Student: The target is FMN reductase (NADPH) from Betaproteobacteria: MSNRIAIIAGSPSEGSRSAALAGHAAERLAARGIATRTVHVRRLPAEELLQARSGIGTSEALRTIAESAAVVIATPVYKASFSGLLKVFLDLLPIDGLRGKAVLPLATGASPGHMLALDYGLRPVLAALGAYPVLPSVYGLDSQLTNPAEGRLVIEPVLELRLLEGVDRLAEAVRKSAPVQHTLHEATLT

The starting antibody Fv is: VH: EVQLVQSGAEVKKPGESLRISCKGSGYSFTSLAIEWVRQMPGKGLEWMGDIITSFGVITYSPSFQGHVTISADKSISTAYLQWSSLKASDTAMYYCARELGLSRRVLAYWGQGTLVTVSS VL: DIVMTQTPLSLPVTPGEPASISCKSSQSLLDSDDGTNMVTWYLQKPGQSPQLLIYWASKRASGVPDRFSGSGSGTDFTLKISRVEAEDVGVYYCQNSLNLYVTFGQGTKLEIK

Predicted starting complex, target first:
Amino acid sequence: MSNRIAIIAGSPSEGSRSAALAGHAAERLAARGIATRTVHVRRLPAEELLQARSGIGTSEALRTIAESAAVVIATPVYKASFSGLLKVFLDLLPIDGLRGKAVLPLATGASPGHMLALDYGLRPVLAALGAYPVLPSVYGLDSQLTNPAEGRLVIEPVLELRLLEGVDRLAEAVRKSAPVQHTLHEATLT
Amino acid sequence: EVQLVQSGAEVKKPGESLRISCKGSGYSFTSLAIEWVRQMPGKGLEWMGDIITSFGVITYSPSFQGHVTISADKSISTAYLQWSSLKASDTAMYYCARELGLSRRVLAYWGQGTLVTVSS
Amino acid sequence: DIVMTQTPLSLPVTPGEPASISCKSSQSLLDSDDGTNMVTWYLQKPGQSPQLLIYWASKRASGVPDRFSGSGSGTDFTLKISRVEAEDVGVYYCQNSLNLYVTFGQGTKLEIK
């Protein structure tokens, strides 16, 4: 109950596949005893976002990021890149606003051909914000995700396994963020 | 170890300006908030606001919005509380405090306090 | 703003006897994200800065004796001292840790009879 992971949901759409994928990640983290809190960027005051100025409406979202040991970033693929709404929120962070935080990018889109282009758009922004490590992105095709109007998200098993691996790596990165002595020695004989 | 060292006691007259400081030291993340708490003579604790020093994000209690200015210089791990025009009713002890890790508003570390006396 | 109401405001106690302080909030302090009750308790001894006693309703801070315990949920919270000692004299405050705006209870002054 000591560390929390923030989730940044960057979709402008309610009920988006990327937000649903992030919600599944949150359920997995909770099952591992790790609390999460989601910042739904679409619900933040548009004036503060568009003017790149924090105010009362965005202060709690920024505090959530500052106080989190790690971050999950979820976005749809728009124009072969992450959403503009996500970028507007990231612009509220200070230059080093993700320093010391591991990041797991989650994305959803219609085409497997956009995964590399997405990474080239997002990773430089995360690096500029000081994020480290930035874990391998989990990219779900829209066809692998069914977000029914009622009921639970349906995830293709291959995608779910990749998500679980990403989540486990994020959880491990959080455990390793504390000051660490040198580790064990190599046992060699017998 | 985490330590918060505040500037010394102040004796002022109404209408004067004042800035008091809270310097953090020890092993800690700079992203944690510095909180300001007022205690009027013989009274309880009142939260005034906070600043997340690395983010520069400031939140004021509605009761103090527009009456004080909170700021920080993160290069020297110092937060400030400032009045442009003091009133006799500003006579109080002022504490700074820091959160316990990522525990959200759990004020584990407190400065020694700065007594501000405003009188004619 | 969440109002925190403490009772009693004054608590004279005979050394060695138990003490109990109530704190009621105007809204639930349960964090729906992780199920934590976001109440914090402080002790301010005479002439000193406040010190953390209990957080998340029931977790003792490092170095706090186990005669101090916290309990409660939702809107009703209690700090208990199983056996009061002379060093426990001071003013006890509960705090809302849930919202953007921090609020404290009025304080409970514990004194030795």
């Amino acid at each position: 109950m000591s560390n929390r992971i923030a989730i940044i949901a960057g979709s402008p759409s309610e009920g988006s596949r990327s937000a649903a994928l992030a919600g599944h990640a949150a359920e997995r983290l909770a099952a591992r005893g790790i609390a999460t809190r989601t910042v739904h960027v679409r619900r933040l005051p548009a004036e503060e976002l568009l003017q790149a100025r924090s105010g009362i409406g965005t202060s709690e979202a920024l505090r959530t990021i500052a106080e989190s040991a790690a971050v999950v970033i979820a976005t749809p693929v728009y124009k072969a890149s992450f959403s503009g709404l996500l970028k507007v929120f990231l612009d509220l962070l200070p230059i080093d606003g993700l320093r010391g935080k591991a990041v797991l990018p989650l994305a959803t889109g219609a085409s497997p051909g956009h995964m590399l282009a997405l990474d080239y758009g997002l990773r430089p922004v995360l690096a500029a914000l000081g994020a480290y490590p930035v874990l391998p992105s989990v990219y779900g095709l829209d066809s692998q995700l069914t977000n029914p109007a009622e009921g639970r998200l349906v995830i293709e098993p291959v995608l779910e396994l990749r998500l679980l691996e990403g989540v486990d790596r994020l959880a491990e990165a959080v455990r390793k963020s504390a000051p660490v002595q040198h580790t064990l020695h190599e046992a060699t004989l017998t | 170890e985490v330590q918060l060292v505040q500037s010394g006691a102040e004796v002022k007259k109404p209408g004067e300006s004042l800035r008091i400081s809270c310097k953090g030291s020890g092993y800690s993340f700079t992203s944690l908030a510095i909180e300001w708490v007022r205690q009027m003579p013989g009274k309880g604790l009142e939260w005034m606001g906070d600043i997340i020093t690395s983010f520069g994000v400031i939140t004021y209690s509605p009761s103090f919005q527009g009456h004080v200015t909170i700021s920080a210089d993160k290069s020297i791990s110092t937060a400030y509380l400032q009045w442009s025009s003091l009133k006799a009713s500003d006579t109080a002890m002022y504490y700074c405090a820091r959160e316990l890790g990522l525990s959200r508003r759990v004020l584990a570390y407190w400065g020694q306090g700065t007594l501000v006396t405003v009188s004619s | 703003d969440i109002v925190m109401t403490q009772t009693p405001l004054s608590l004279p106690v005979t050394p060695g006897e138990p003490a109990s302080i109530s704190c009621k909030s105007s809204q639930s302090l349960l964090d729906s994200d992780d199920g934590t009750n976001m109440v914090t308790w402080y002790l301010q001894k005479p002439g000193q800065s406040p010190q953390l006693l209990i957080y998340w309703a029931s977790k003792r801070a490092s170095g706090v004796p186990d005669r101090f315990s916290g309990s409660g949920s939702g809107t009703d919270f209690t700090l208990k001292i199983s056996r009061v000692e002379a060093e426990d004299v001071g003013v006890y405050y509960c705090q809302n840790s849930l919202n953007l705006y921090v609020t404290f209870g009025q304080g409970t002054k514990l004194e030795i009879k």

Every structure here is predicted, and every statement about binding is drawn from those models rather than from measurement.

With each chain numbered sequentially, the first design makes heavy R105F, light G35K and light L100Y. What happens?

Tutor: Heavy Arg105 lies against the target's like-charged Arg63, light Leu100 grazes target Ile56, Ser59 and Glu60, and light Gly35 has no lasting contact. Predicted binding is greatly improved, making this the incumbent, the design to build on and beat.

In a shifted pose, light Tyr100 packs against the residues leucine grazed and also against target Arg63, to which it hydrogen-bonds. That arginine also meets heavy Phe105 and gains a salt bridge from heavy Glu35, while heavy Thr59 engages target Ile56 and Ser59. Light Lys35 stays uninvolved. Less repulsion and fuller packing probably help, though no mutation is isolated.

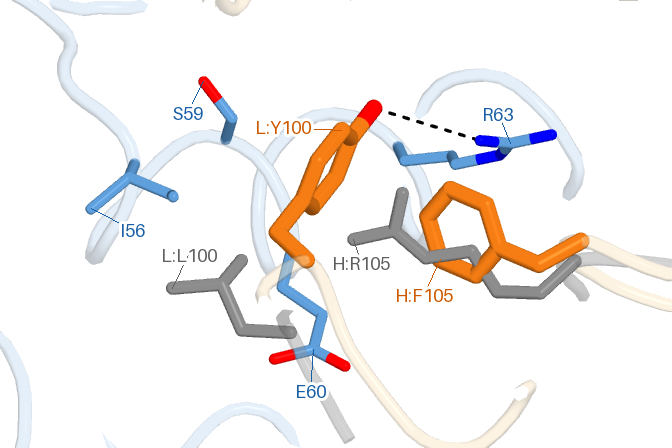
Light L100Y and heavy R105F, old side chains gray and new orange, with target Ile56, Ser59, Glu60 and Arg63 in blue. The close-ups each come from a single predicted structure, whose polar contacts are dashed; only those that persist from model to model count as bonds in the text.

Student: What about heavy F55W with heavy L102I?

Tutor: Heavy Phe55, in CDR-H2, covers a largely nonpolar target patch of Leu62, Ile65, Ala66, Leu93, Pro94 and Gly97. Heavy Leu102, in CDR-H3, touches target Glu67. The design underperforms in silico. Tryptophan covers the same patch, but isoleucine disengages, the pose moves, and heavy Val57 leaves target Leu62. Either new shape could disturb the fit.

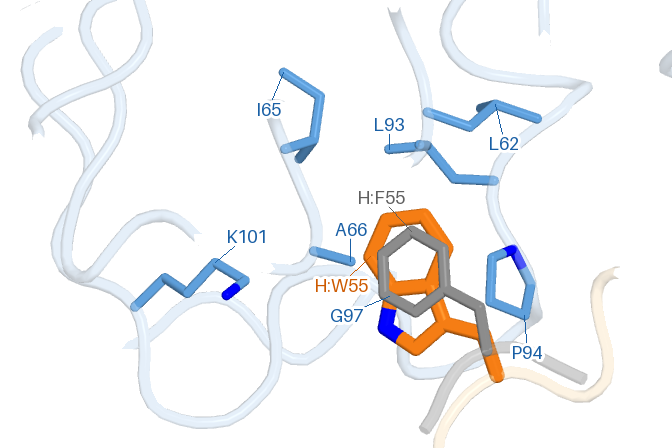
Heavy F55W with target Leu62, Ile65, Ala66, Leu93 and Pro94.

Student: And heavy L32R, I52L and F55W together?

Tutor: Heavy Leu32 has no steady partner, heavy Ile52 rests on target Arg63, and heavy Phe55 covers its patch. Predicted binding is essentially unchanged, so the incumbent stays. The new leucine and tryptophan keep their predecessors' partners, and heavy Arg32 brushes target His182. Target Arg63 loses heavy Phe105 and its hydrogen bond with light Tyr100, apparently at little net cost.

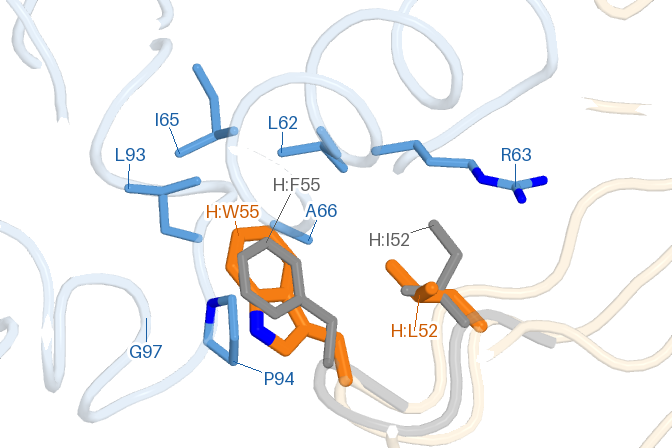
Heavy F55W and I52L with target Leu62, Arg63, Ala66 and Leu93.

Student: How do heavy D50E, heavy A108N and light Y100W fare?

Tutor: Heavy Asp50 forms a salt bridge with target Arg63, heavy Ala108 is uninvolved, and light Tyr100 spans target Ile56, Ser59, Glu60 and Arg63. The design is about level by the score and is not kept. Glutamate preserves the bridge, while tryptophan retains only target Ile56 and Glu60. A pose shift brings heavy Ala33 to target Arg63 and Glu67, perhaps compensating.

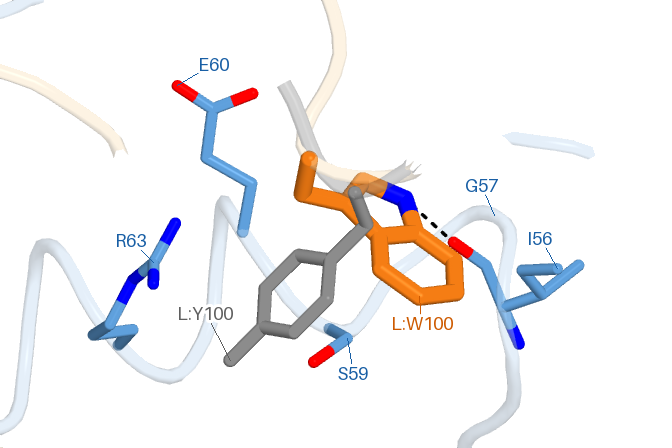
Light Y100W with target Ile56, Ser59, Glu60 and Arg63.

Student: What do heavy L32R and A33P do?

Tutor: Both sit in CDR-H1, where Leu32 lacks a stable contact and Ala33 just reaches target Arg63. This design outperforms the incumbent in silico and replaces it. Heavy Pro33 presses against target Arg63 and heavy Ile52 gains target Leu62, although light Tyr100 loses its hydrogen bond. Heavy Arg32 finds no steady partner. Proline's ring may add packing and stiffen the loop, but the pair shares the credit.

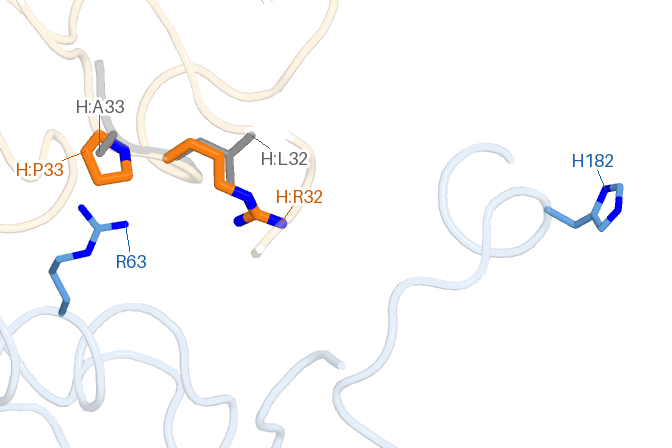
Heavy L32R and A33P with target Arg63 and His182.

Student: Suppose heavy F55W comes with heavy V57L.

Tutor: Heavy Phe55 and Val57 both touch Leu62 in the target's nonpolar patch. The score is about even, leaving the incumbent in place. Both replacements keep their partners, while heavy Glu35 and Asp50 lose their salt bridges to target Arg63. The contacts don't explain why this costs so little.

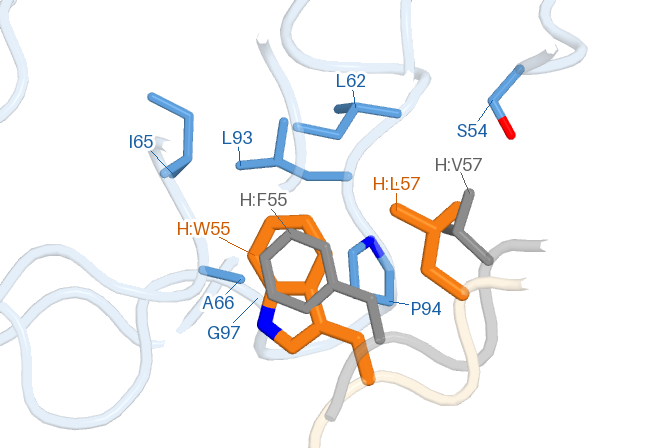
Heavy F55W and V57L with target Ser54, Leu62, Ala66 and Leu93.

Student: What about heavy F55W with light N99R?

Tutor: Heavy Phe55 occupies the patch, and light Asn99, in CDR-L3, skims target Glu60. Predicted binding is sharply reduced. Each replacement touches what its predecessor did, and light Tyr100 gains hydrogen bonds. However, heavy Ile52 and Val57 leave target Leu62, and heavy Arg104 loses its salt bridge to target Glu60. The added bulk and charge may unsettle these neighbors.

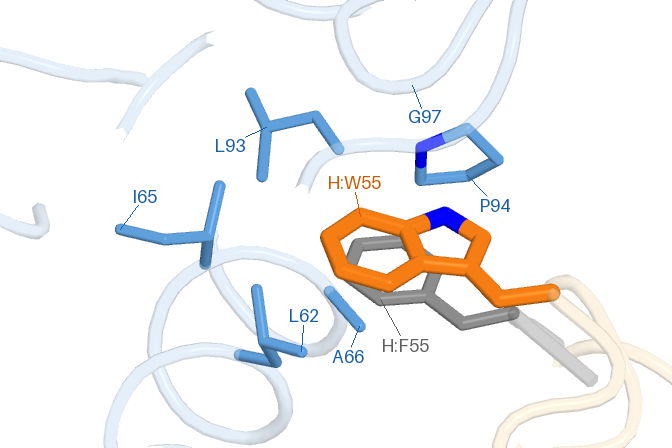
Heavy F55W with target Leu62, Leu93, Pro94 and Gly97.

Student: And heavy F55W with light K59N?

Tutor: Unlike heavy Phe55 on its patch, light Lys59 in CDR-L2 has no consistent target contact. The design is inferior by the score. Asparagine makes none either, and tryptophan holds the patch, but heavy Ile52 and Val57 again lose target Leu62. Crowding by the larger ring is plausible, though the charge change could also matter.

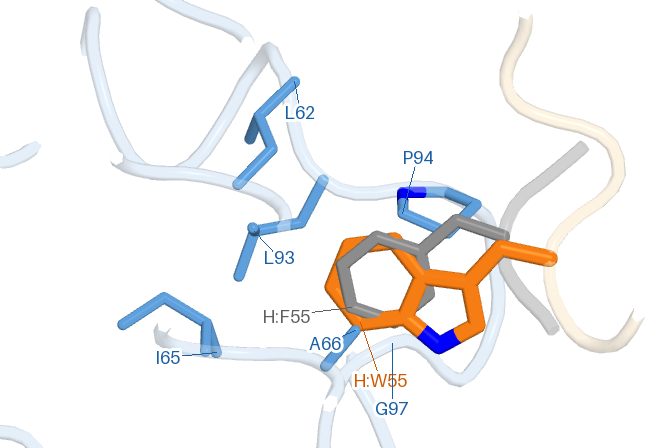
Heavy F55W with target Leu62, Ile65, Ala66 and Leu93.

Student: How does heavy F55W do with light Y101P?

Tutor: Light Tyr101 leans on target Ile56, while heavy Phe55 fills the patch. This pair underperforms in silico. The new residues retain those partners, yet target Leu62 slips away from heavy Ile52 and Val57. That lost packing, or proline's constraint on CDR-L3, may be responsible.

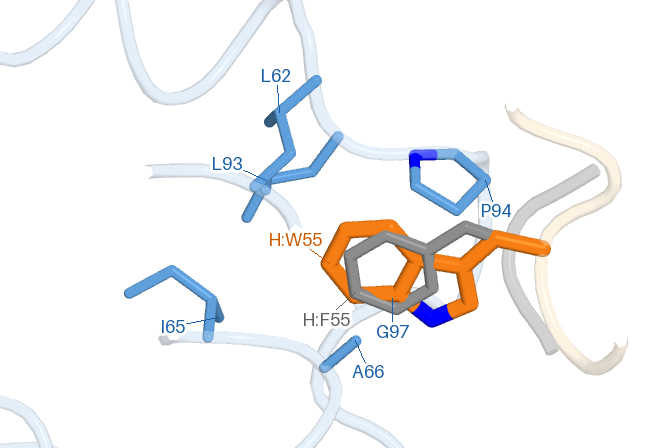
Heavy F55W with target Leu62, Ala66, Pro94 and Gly97.

Student: What happens with heavy F55W and G101D?

Tutor: Heavy Phe55 has its usual patch, and heavy Gly101, in CDR-H3, has no regular partner. Predicted binding is reduced. Tryptophan keeps the patch and aspartate gains nothing. Heavy Asp50 loses its bridge to target Arg63, and packing around target Leu62 thins. Besides the bulkier ring, replacing a flexible glycine might strain the loop.

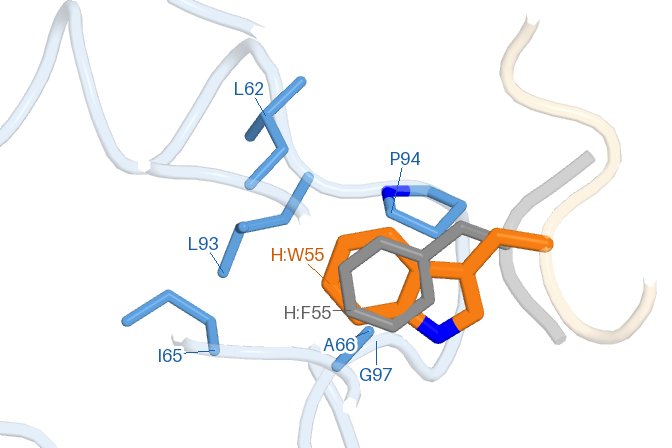
Heavy F55W with target Leu62, Ile65, Leu93 and Pro94.

Student: Consider heavy L102A, light D33T and light Y100M.

Tutor: Heavy Leu102 touches target Ser2 and Glu67, light Asp33 pairs with target Arg37, and light Tyr100 spans target Ile56, Ser59, Glu60 and Arg63. By the score, the result is inferior. Alanine touches target Met1 instead, threonine loses the salt bridge, and methionine holds only target Glu60. Giving up both a charge pair and a broad ring likely hurts.

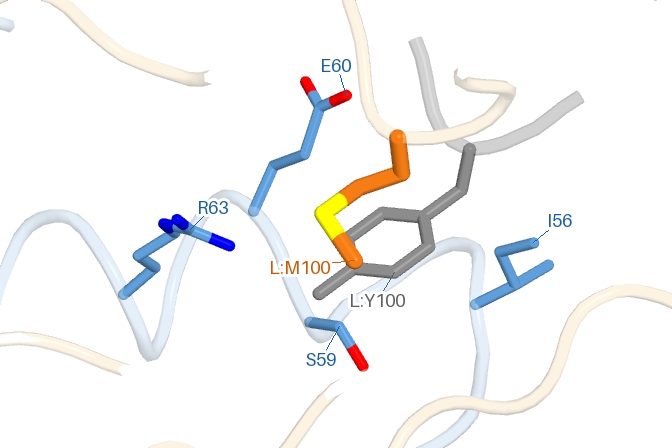
Light Y100M with target Ile56, Ser59, Glu60 and Arg63.

Student: What about heavy F55W and L102D?

Tutor: Heavy Phe55 sits on the patch, and heavy Leu102 against target Ser2 and Glu67. In silico, the design underperforms. Tryptophan keeps the patch, aspartate merely brushes target Ser2, and heavy Glu35 and Asp50 lose their bridges to target Arg63. An acid may be unwelcome near target Glu67, though its effect can't be separated from tryptophan's.

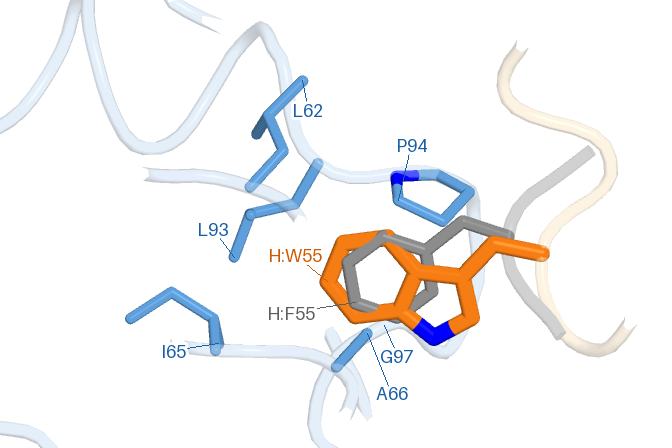
Heavy F55W with target Leu62, Ala66, Leu93 and Gly97.

Student: And heavy P33A with light Y100L?

Tutor: Heavy Pro33 and light Tyr100 both lie against target Arg63, with the tyrosine also covering target Ile56, Ser59 and Glu60. Restoring the starting residues reduces predicted binding. The pose shifts, alanine only grazes target Arg63 and Glu67, and leucine keeps just target Ile56 and Glu60. This suggests that packing around the arginine matters.

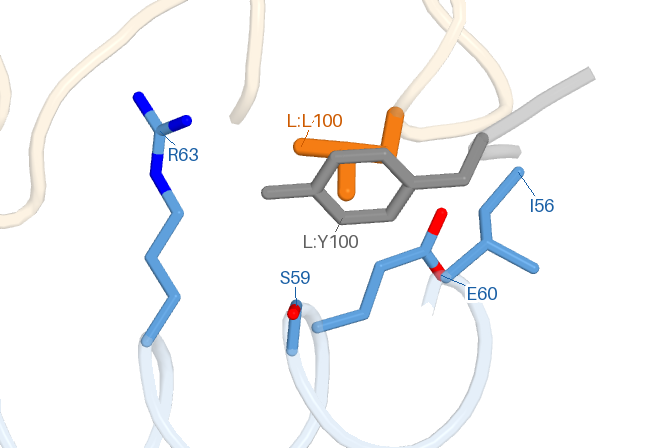
Light Y100L with target Ile56, Ser59, Glu60 and Arg63.

Student: How about heavy F55Y with light L98D?

Tutor: Heavy Phe55 covers the patch, and light Leu98 lightly touches target Glu60. The design is far inferior by the score. Tyrosine hydrogen-bonds to the backbone of target Gly97 but loses target Ile65. Aspartate makes no lasting contact, and light Tyr100 stops packing against target Ser59, Glu60 and Arg63. Repulsion from that glutamate may displace CDR-L3, and the new hydroxyl may suit the patch poorly.

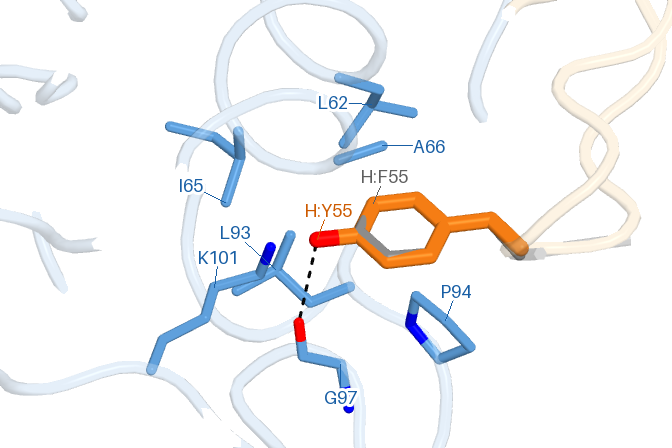
Heavy F55Y with target Leu62, Ile65, Pro94 and Gly97.

Student: What do heavy I52V and T59S do?

Tutor: Heavy Ile52 contacts target Leu62 and Arg63. Heavy Thr59 packs against target Ile56 and Ser59, hydrogen-bonding to the latter. Predicted binding is greatly reduced. Valine no longer reaches target Leu62, and serine only skims threonine's partners, without the hydrogen bond. Each mutation removes just one carbon, so CDR-H2 seems to depend on a close fit.

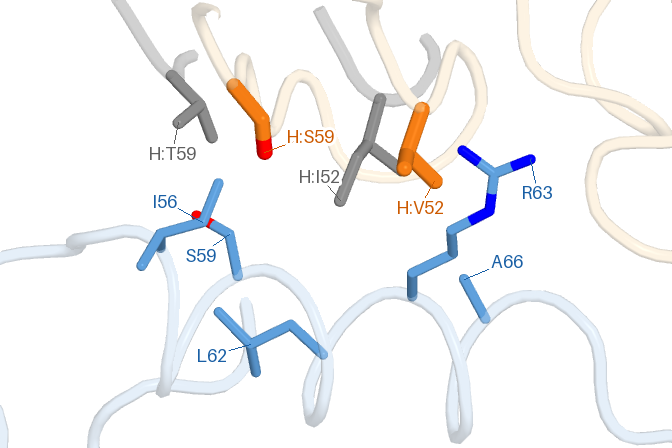
Heavy I52V and T59S with target Ile56, Ser59, Leu62 and Arg63.

Student: And light L98N with light Y101V?

Tutor: Light Leu98 grazes target Glu60, and light Tyr101 rests on target Ile56. Predicted binding is roughly unchanged, and the incumbent stays. Asparagine keeps the glancing contact, valine hardly reaches target Ile56, and light Tyr100 trades packing for a hydrogen bond at target Arg63. The mutated positions appear fairly tolerant of these neutral residues.

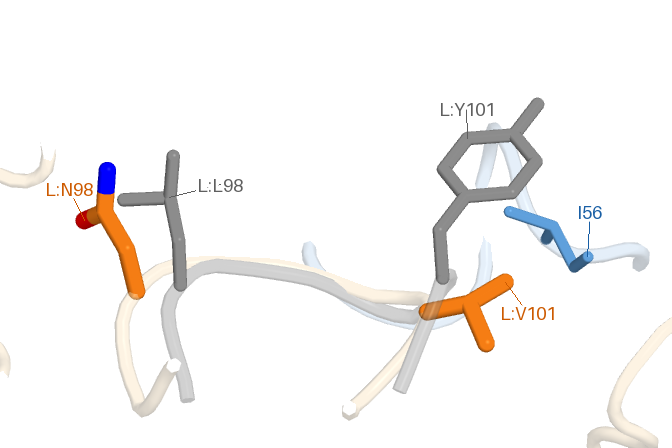
Light Y101V and L98N with target Ile56.

Student: Which design is best overall?

Tutor: The one carrying heavy L32R, A33P and R105F with light G35K and L100Y. It far outperforms the start in silico, and its interface is confidently predicted. Its sequence is: VH: EVQLVQSGAEVKKPGESLRISCKGSGYSFTSRPIEWVRQMPGKGLEWMGDIITSFGVITYSPSFQGHVTISADKSISTAYLQWSSLKASDTAMYYCARELGLSRFVLAYWGQGTLVTVSS VL: DIVMTQTPLSLPVTPGEPASISCKSSQSLLDSDDKTNMVTWYLQKPGQSPQLLIYWASKRASGVPDRFSGSGSGTDFTLKISRVEAEDVGVYYCQNSLNYYVTFGQGTKLEIK

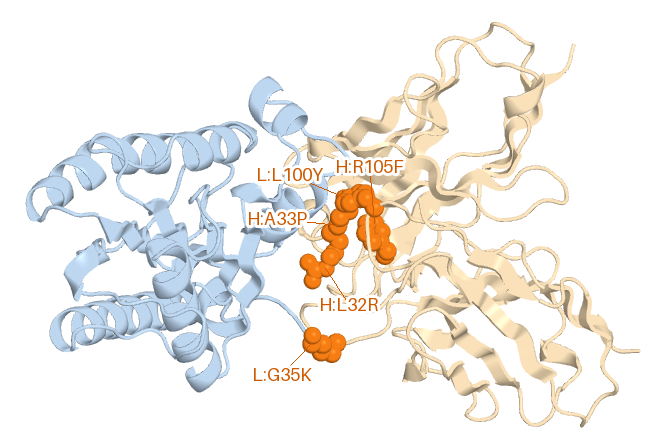
The final complex, target pale blue and binder pale orange, with side chains that differ from the start as orange spheres.

Student: So what does this target want from a binder?

Tutor: The predictions favor surrounding target Arg63 with acids, at heavy Glu35, Asp50 and Glu99, and with close packing from heavy Pro33, heavy Ile52 and light Tyr100. An uncharged heavy position 105 also appears suitable. Heavy Arg104 pairs with target Glu60 and Glu67, and light Asp33 with target Arg37.

They also favor a snug CDR-H2, with Phe55 on the nonpolar patch, Ile52 and Val57 against target Leu62, and Thr59 bonded to target Ser59. Tryptophan at heavy 55 never features in an improved design. Changes to avoid include shrinking heavy 52 and 59 together, replacing heavy Leu102, and putting an acid at light 98 or arginine at light 99. Because the mutations always come in combinations, each of these preferences remains an inference.